Q: The target is a polyketide cyclase/dehydrase from Halobacteria: MATTTIEETHVSKVFVAADYRTVWEYITDPMNVPECYPNWTTSVAPEKRHYRGVGTRGDEFTMTPHLDEESGVVDFEIDAGSPVERPRSRLFAIDEHHCLLIHLAVRWEGVDDHGWQEHKRETDEDLGRMKRLVEIDS

The starting binder is a nanobody, numbered sequentially: QLQLVESGGGLVQAGGSLRLSCTASGSTYNMGWFRQGPGKEREFVAYITRILGSTYYADSVKGRFTISRDNAKNTLYLQMNSLKSEDTAVYYCAAKQPGGSGVPDVWGKGTRVTVSS

This is the structural model for those sequences.
Amino acid sequence: MATTTIEETHVSKVFVAADYRTVWEYITDPMNVPECYPNWTTSVAPEKRHYRGVGTRGDEFTMTPHLDEESGVVDFEIDAGSPVERPRSRLFAIDEHHCLLIHLAVRWEGVDDHGWQEHKRETDEDLGRMKRLVEIDS
Amino acid sequence: QLQLVESGGGLVQAGGSLRLSCTASGSTYNMGWFRQGPGKEREFVAYITRILGSTYYADSVKGRFTISRDNAKNTLYLQMNSLKSEDTAVYYCAAKQPGGSGVPDVWGKGTRVTVSS
């Protein structure tokens, strides 16, 4: 049974210099995931009720979006067996041309300290990459 | 609003090739090809992103089909090689409008591809 403390969570955040709809469209399309998260996901393909992903280590997973545009909810349910992961992101409009994107990571059972530290670093990098990609295209 | 018009479908013998085109009436974001065979649900074929031009393919077409785009001409292509009877379907071009939902929300009327043995 996992111990839950603040040290077992990590919040990544970025300001994105683009309007809300532009950022929303990019971050909510699961087909953009490999571009945003190249250290984690190699490919994504749509299926009837979800998306099928292939990780950088060849592992297969399913991804199911849970989105609410009005509240800025961008949760992708990730099922690669057990347990099912649900990374949580929130998008907030700051003004007409700026958004705040946040992402909550929760440490999963079985990951060692090195793997958890690497995950936190990679998540920060991924949000920075998403910010750069959206800002170049906007 | 944004309109997509497919072309290039037809009758071809197994082992042959066809090139599909899809012309958009304006700028598009991510684009893809889907198909619907007789009595089947519409299925994913290939997808290409706007920013990096990354391509993704259904397993059934990997190595045989190539998706590409020409953003200056607002045109999406699908090169289909080594065609099989199971590739027989109506092929649809799909795109995501700027400011639309997270999934493709504009569809063409489709172009029919028939692969004879």

A: Every structure and outcome here is predicted, and none comes from measurement.

Q: Claim: mutating binder leucine 52 to histidine makes a better binder than the starting design. Agree or disagree?

A: Disagree; it is predicted to bind far worse. Leu52 rests against the target's Glu35 and Leu133, whereas the histidine variant cannot be placed reliably on the target. Its contacts are therefore unknown, but a polar ring may be a poor substitute for a greasy side chain beside Leu133. The starting design remains the template, the best design so far, on which each variant is built.

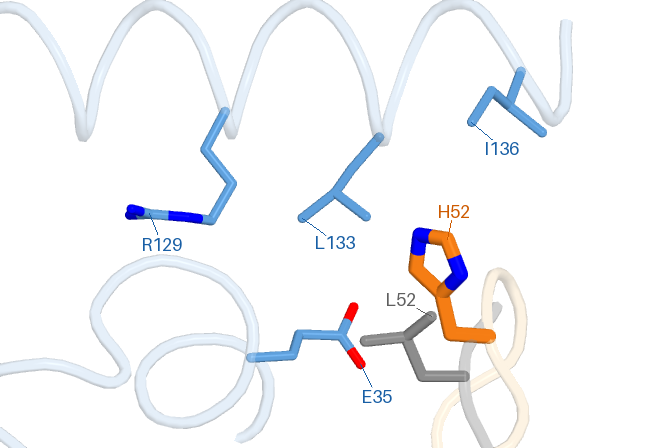
Leucine 52 to histidine, with the old side chain gray, the new one orange, and target Glu35, Arg129, Leu133 and Ile136 blue. In every panel, a dashed line is a polar contact in that particular model; the text counts only contacts that most of the models share.

Q: Does binder aspartate 105 to tyrosine raise, lower or preserve binding?

A: It raises predicted binding. Aspartate makes no lasting contact, while tyrosine just reaches the target's Pro46 and Tyr51. An aromatic ring plausibly suits those cyclic side chains better than a short acid, though so light a touch may not explain the whole gain. Tyr105 joins the template.

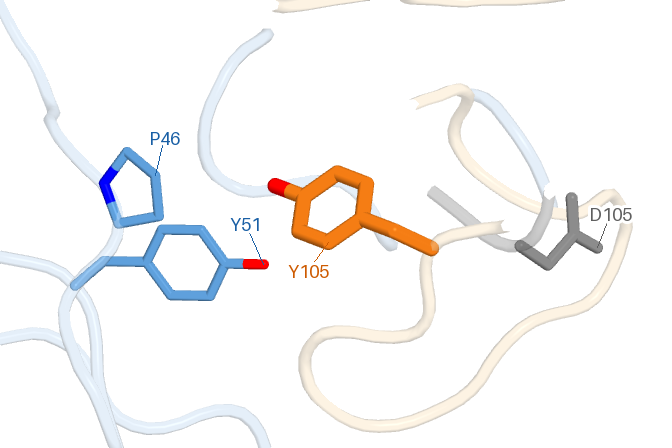
Aspartate 105 to tyrosine, with target Pro46 and Tyr51.

Q: Is the binder worse than the template after tyrosine 29 to asparagine?

A: No, it is predicted to bind about the same. Tyr29 lies against the target's Glu25 and Tyr26 and hydrogen-bonds to its Asn32. Asparagine trades these for a hydrogen bond to Glu25, which may offset the loss of the ring. The template keeps tyrosine.

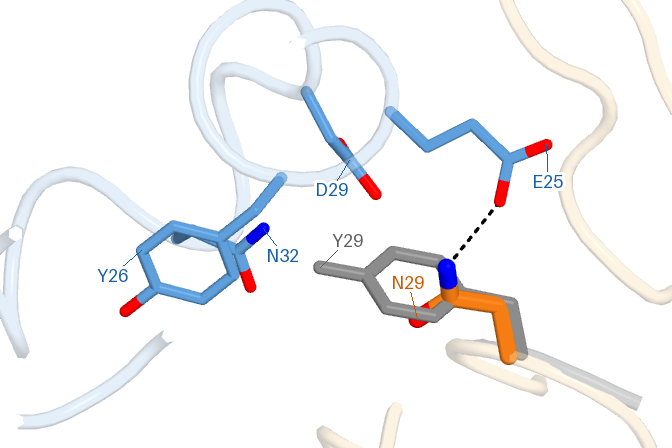
Tyrosine 29 to asparagine, with target Glu25, Tyr26, Asp29 and Asn32.

Q: Claim: the asparagine 30 to glutamine variant is a better binder than the template. Agree or disagree?

A: Disagree; its computed binding is far worse. Asn30 hydrogen-bonds to the target's Asp29 and Asn32. Glutamine keeps only the bond to Asn32, and binder Tyr56 loses its packing against target Met31. The amide group is unchanged, so the extra length probably puts it out of register. Asn30 stays.

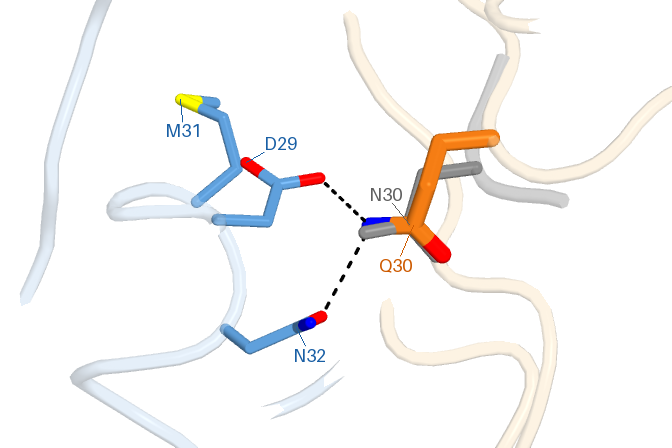
Asparagine 30 to glutamine, with target Asp29, Met31 and Asn32.

Q: Does binder tyrosine 105 to serine raise, lower or preserve binding?

A: It lowers predicted binding. The light contact with target Pro46 and Tyr51 disappears, and serine finds no steady partner. Since both serine and aspartate trail tyrosine, the earlier gain seems to owe something to the ring, beyond the removal of a charge. The template keeps Tyr105.

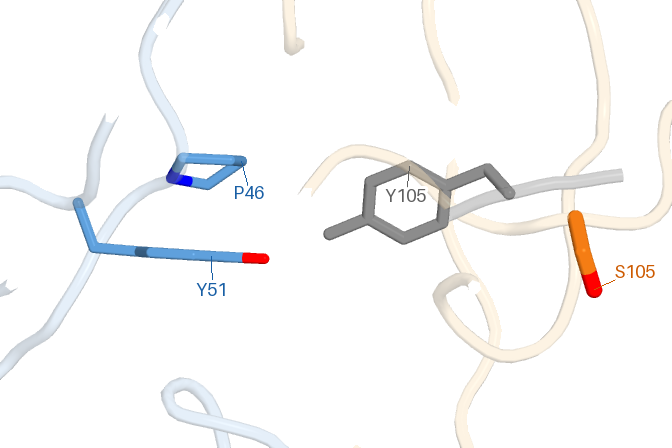
Tyrosine 105 to serine, with target Pro46 and Tyr51.

Q: Is the binder worse than the template after arginine 50 to threonine?

A: Yes, it is expected to bind worse. Arg50 forms a salt bridge with the target's Asp137, which the short, neutral threonine only grazes. Losing that charge pair is the likely cost, and arginine stays.

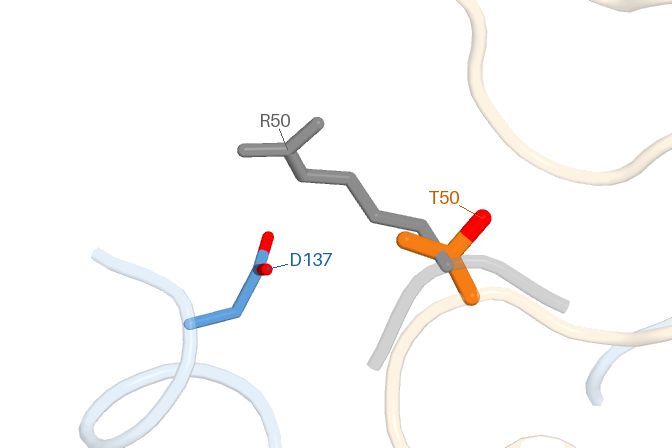
Arginine 50 to threonine, with target Asp137.

Q: Claim: the asparagine 30 to lysine variant is a better binder than the template. Agree or disagree?

A: Disagree; it is predicted to bind far worse. Where asparagine bonds to target Asp29 and Asn32, lysine yields no trustworthy arrangement to inspect. A positive charge near an aspartate might look attractive, but this result and the glutamine variant together suggest that the site needs a short side chain with precise hydrogen-bond geometry. The template is unchanged.

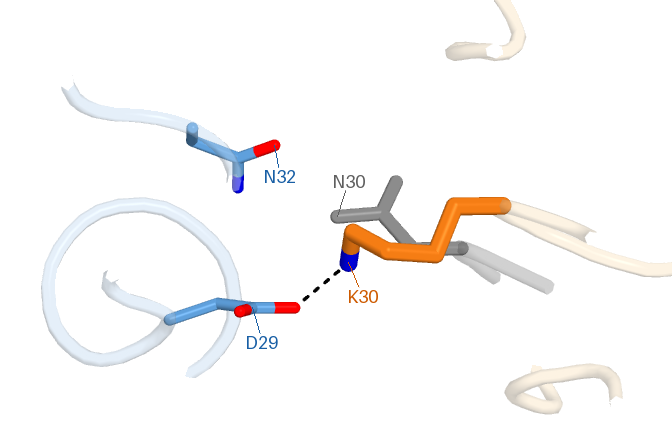
Asparagine 30 to lysine, with target Asp29 and Asn32.

Q: Do binder tyrosine 56 to leucine and glycine 102 to lysine together raise, lower or preserve binding?

A: They lower predicted binding sharply. Tyr56 covers the target's Met31, Pro34 and Ser43; leucine keeps Ser43 and picks up Ala45 but leaves the others. Gly102 skims target Tyr51, while lysine has no stable contact. Binder Ser101 also settles against target Leu67. The lost aromatic surface or the lost flexibility of glycine could be responsible, and the pair cannot separate them. Neither mutation is kept.

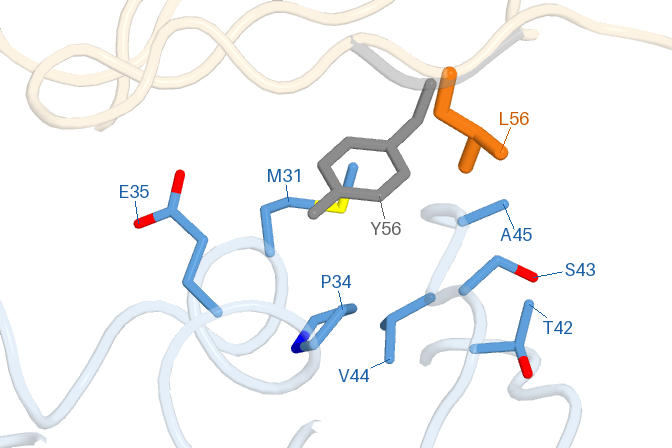
Tyrosine 56 to leucine, with target residues including Met31, Pro34, Ser43 and Ala45.

Q: Is the binder worse than the template after threonine 49 to isoleucine plus tyrosine 56 to alanine?

A: Yes, its modelled binding is far worse. Isoleucine gives up threonine's hydrogen bond to target Glu35, but still presses against that residue and adds Met31. Alanine leaves the tyrosine's patch and only brushes target Ser43 and Val44. Binder Leu52 and Ser54 gain backbone hydrogen bonds to target Glu35, and binder Ser101 meets target Trp24, without rescuing the variant. Removing the ring is a plausible cause, though it is not isolated. The template stands.

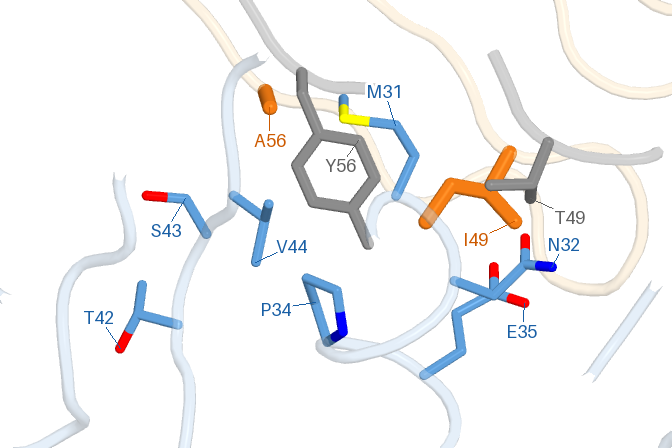
Threonine 49 to isoleucine and tyrosine 56 to alanine, with target residues including Met31, Pro34, Glu35 and Ser43.

Q: Claim: the variant with proline 98 to arginine and tyrosine 105 to phenylalanine is a better binder than the template. Agree or disagree?

A: Agree, it is predicted to bind better. Pro98 simply leans on target Glu25; arginine keeps that contact and forms salt bridges with Glu25 and Asp137. Binder Lys96 also gains a salt bridge to target Asp29. Phe105 has no steady contact in place of tyrosine's faint ones, so the charge pairs look the likelier explanation, although the mutations come together. Both enter the template.

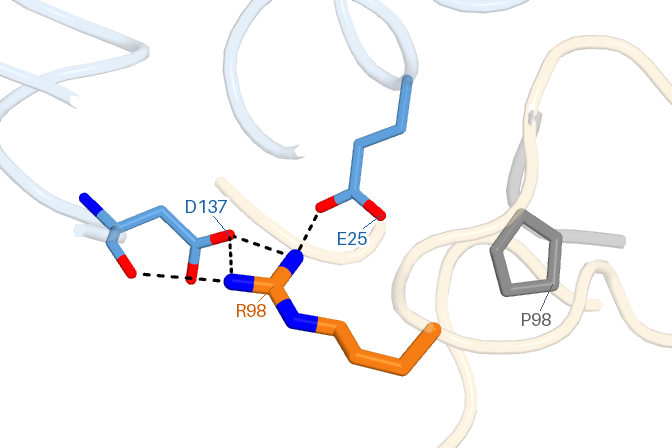
Proline 98 to arginine, with the old binder laid onto the new pose beside target Glu25 and Asp137.

Q: Does binder tyrosine 47 to glutamate raise, lower or preserve binding?

A: It lowers computed binding. Glutamate retains tyrosine's contact with target Met31 but loses the hydrogen bond to Asp29, for which another acid is a poor partner. Binder Tyr29 comes off target Glu25 and Tyr26, and binder Ile51 off target Leu133. Binder Gly100 gains backbone hydrogen bonds, but binder Arg98 ends up near the target's like-charged Arg21. Tyrosine may help seat the wider interface, and it stays.

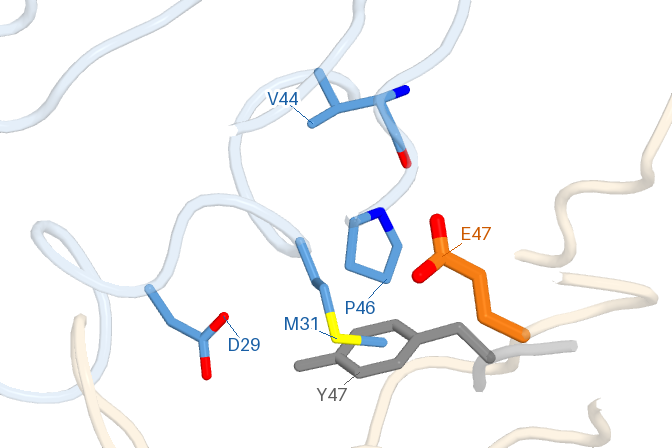
Tyrosine 47 to glutamate, with target Asp29, Met31, Val44 and Pro46.

Q: Is the binder worse than the template after arginine 98 to leucine?

A: Yes, it is predicted to bind far worse. The salt bridges to target Glu25 and Asp137 vanish, leaving a glancing contact with Asp137. This variant isolates position 98 and supports the idea that a long, positive side chain suits this acidic patch. Arg98 is retained.

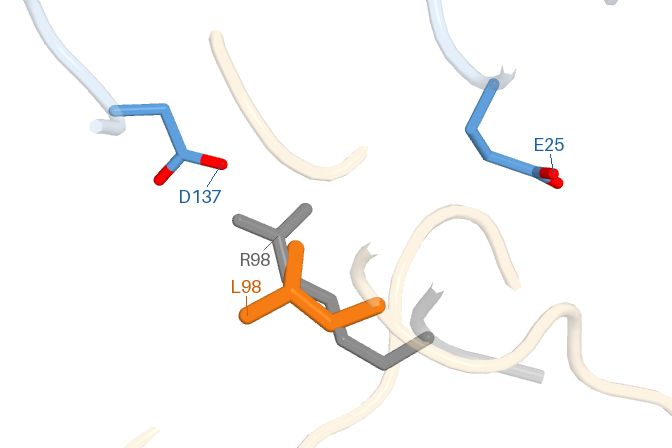
Arginine 98 to leucine, with target Glu25 and Asp137.

Q: Claim: the isoleucine 51 to proline variant is a better binder than the template. Agree or disagree?

A: Disagree; its expected binding is much weaker. Ile51 nestles against the target's Tyr26, Leu133 and Asp137, whereas proline reaches only Ile136 and Asp137. Binder Tyr29 also leaves target Glu25, and binder Lys96 loses its bridge to target Asp29. Proline probably fills the hydrophobic site poorly, and its constrained backbone may distort the loop. Ile51 stays.

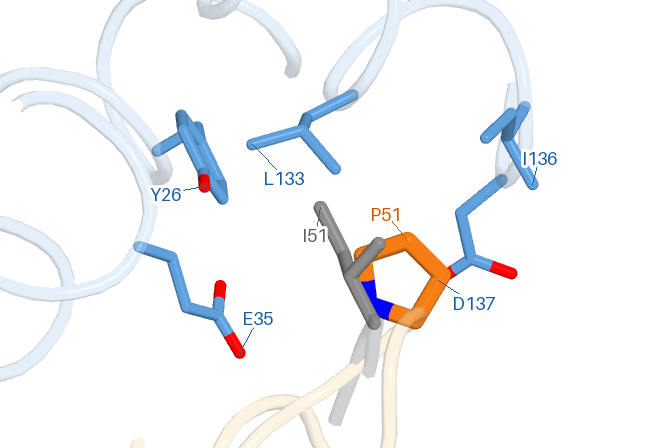
Isoleucine 51 to proline, with target Tyr26, Glu35, Leu133, Ile136 and Asp137.

Q: Do binder tyrosine 47 to arginine and glycine 53 to leucine together raise, lower or preserve binding?

A: They greatly lower predicted binding. Arginine still lies against target Met31, but hydrogen-bonds to the backbone of Val44 instead of to Asp29. Leu53, like glycine, hardly meets target Glu35. The binder shifts, pulling its Tyr29 off target Glu25 and Tyr26 and its Phe34 off target Pro46. Both replacements of Tyr47 thus lose the Asp29 bond, though here replacing glycine may also hurt. Neither mutation is carried forward.

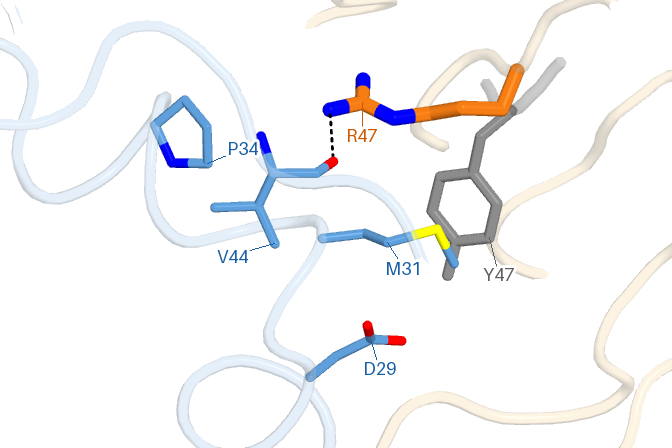
Tyrosine 47 to arginine, with target Asp29, Met31, Pro34 and Val44.

Q: Is the binder worse than the template after threonine 49 to tyrosine plus tyrosine 56 to leucine?

A: Yes, its modelled binding is worse. Tyr49 trades the hydrogen bond to target Glu35 for one to the backbone of Met31 and lies against both residues. Leu56 touches target Pro34 and Ser43, as Tyr56 does in this template. However, the binder moves: its Asn30 loses the bond to target Asp29, and its Tyr29 loses its packing. The bulky ring at 49 might force that shift, but either mutation could contribute. The template stands.

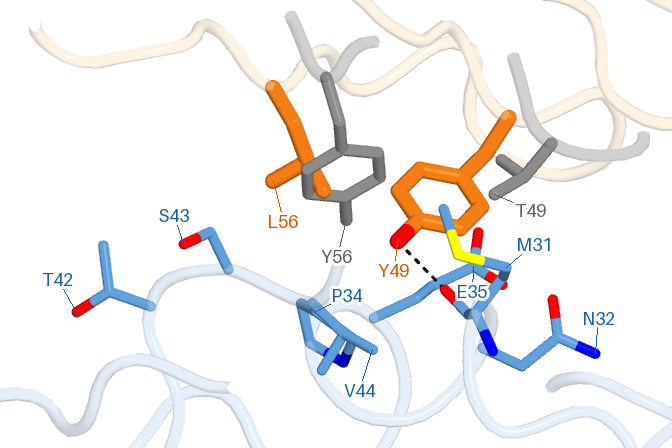
Threonine 49 to tyrosine and tyrosine 56 to leucine, with target residues including Met31, Pro34, Glu35 and Ser43.

Q: Claim: the threonine 49 to leucine variant is a better binder than the template. Agree or disagree?

A: Agree, it is predicted to bind better. Leucine drops the hydrogen bond to target Glu35 but fits against both Glu35 and Met31. Binder Gly102 gains a backbone hydrogen bond to target Thr28, and binder Val103 and Phe105 meet target Pro65 and Pro46, respectively, while binder Ser54 loses its packing against Glu35. Hydrophobic contact with methionine seems worth more than the polar bond. Isoleucine and tyrosine also reach Met31, so their variants may suffer from their different shapes or from losing Tyr56. Leu49 joins the template.

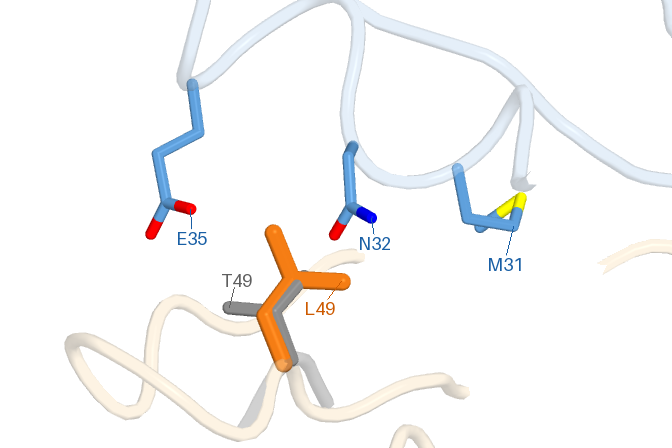
Threonine 49 to leucine, with target Met31, Asn32 and Glu35.

Q: Which design ranks best overall?

A: The one that differs from the start by threonine 49 to leucine, proline 98 to arginine and aspartate 105 to phenylalanine. It is predicted to bind far better than the start, with a confidently modelled interface.

Its sequence is: QLQLVESGGGLVQAGGSLRLSCTASGSTYNMGWFRQGPGKEREFVAYILRILGSTYYADSVKGRFTISRDNAKNTLYLQMNSLKSEDTAVYYCAAKQRGGSGVPFVWGKGTRVTVSS

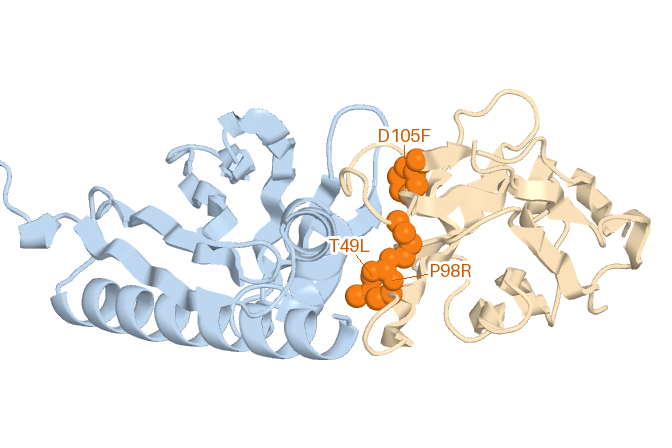
The whole final complex, with the target pale blue, the binder pale orange, and side chains that differ from the start as orange spheres.

Q: What does this target want from a binder?

A: The predictions favor long, positive side chains facing its acidic residues: binder Arg98 at target Glu25 and Asp137, and binder Arg50 at Asp137. Binder Lys96 pairs with target Asp29 too, though no variant tests it.

They also favor aliphatic side chains against the target's helices: binder Leu49 on target Met31, binder Ile51 on target Tyr26 and Leu133, and binder Leu52 on target Glu35 and Leu133. The binder's short Asn30 and its Tyr47 supply the preferred hydrogen bonds to target Asp29. An aromatic ring is favored at binder position 105, near target Pro46, and probably at 56, over target Pro34, although that position only changes in paired mutations. Binder position 29 tolerates asparagine.

On the binder, the predictions argue against lengthening residue 30, putting a charge at 47, removing the charge at 50 or 98, and placing proline at 51 or histidine at 52.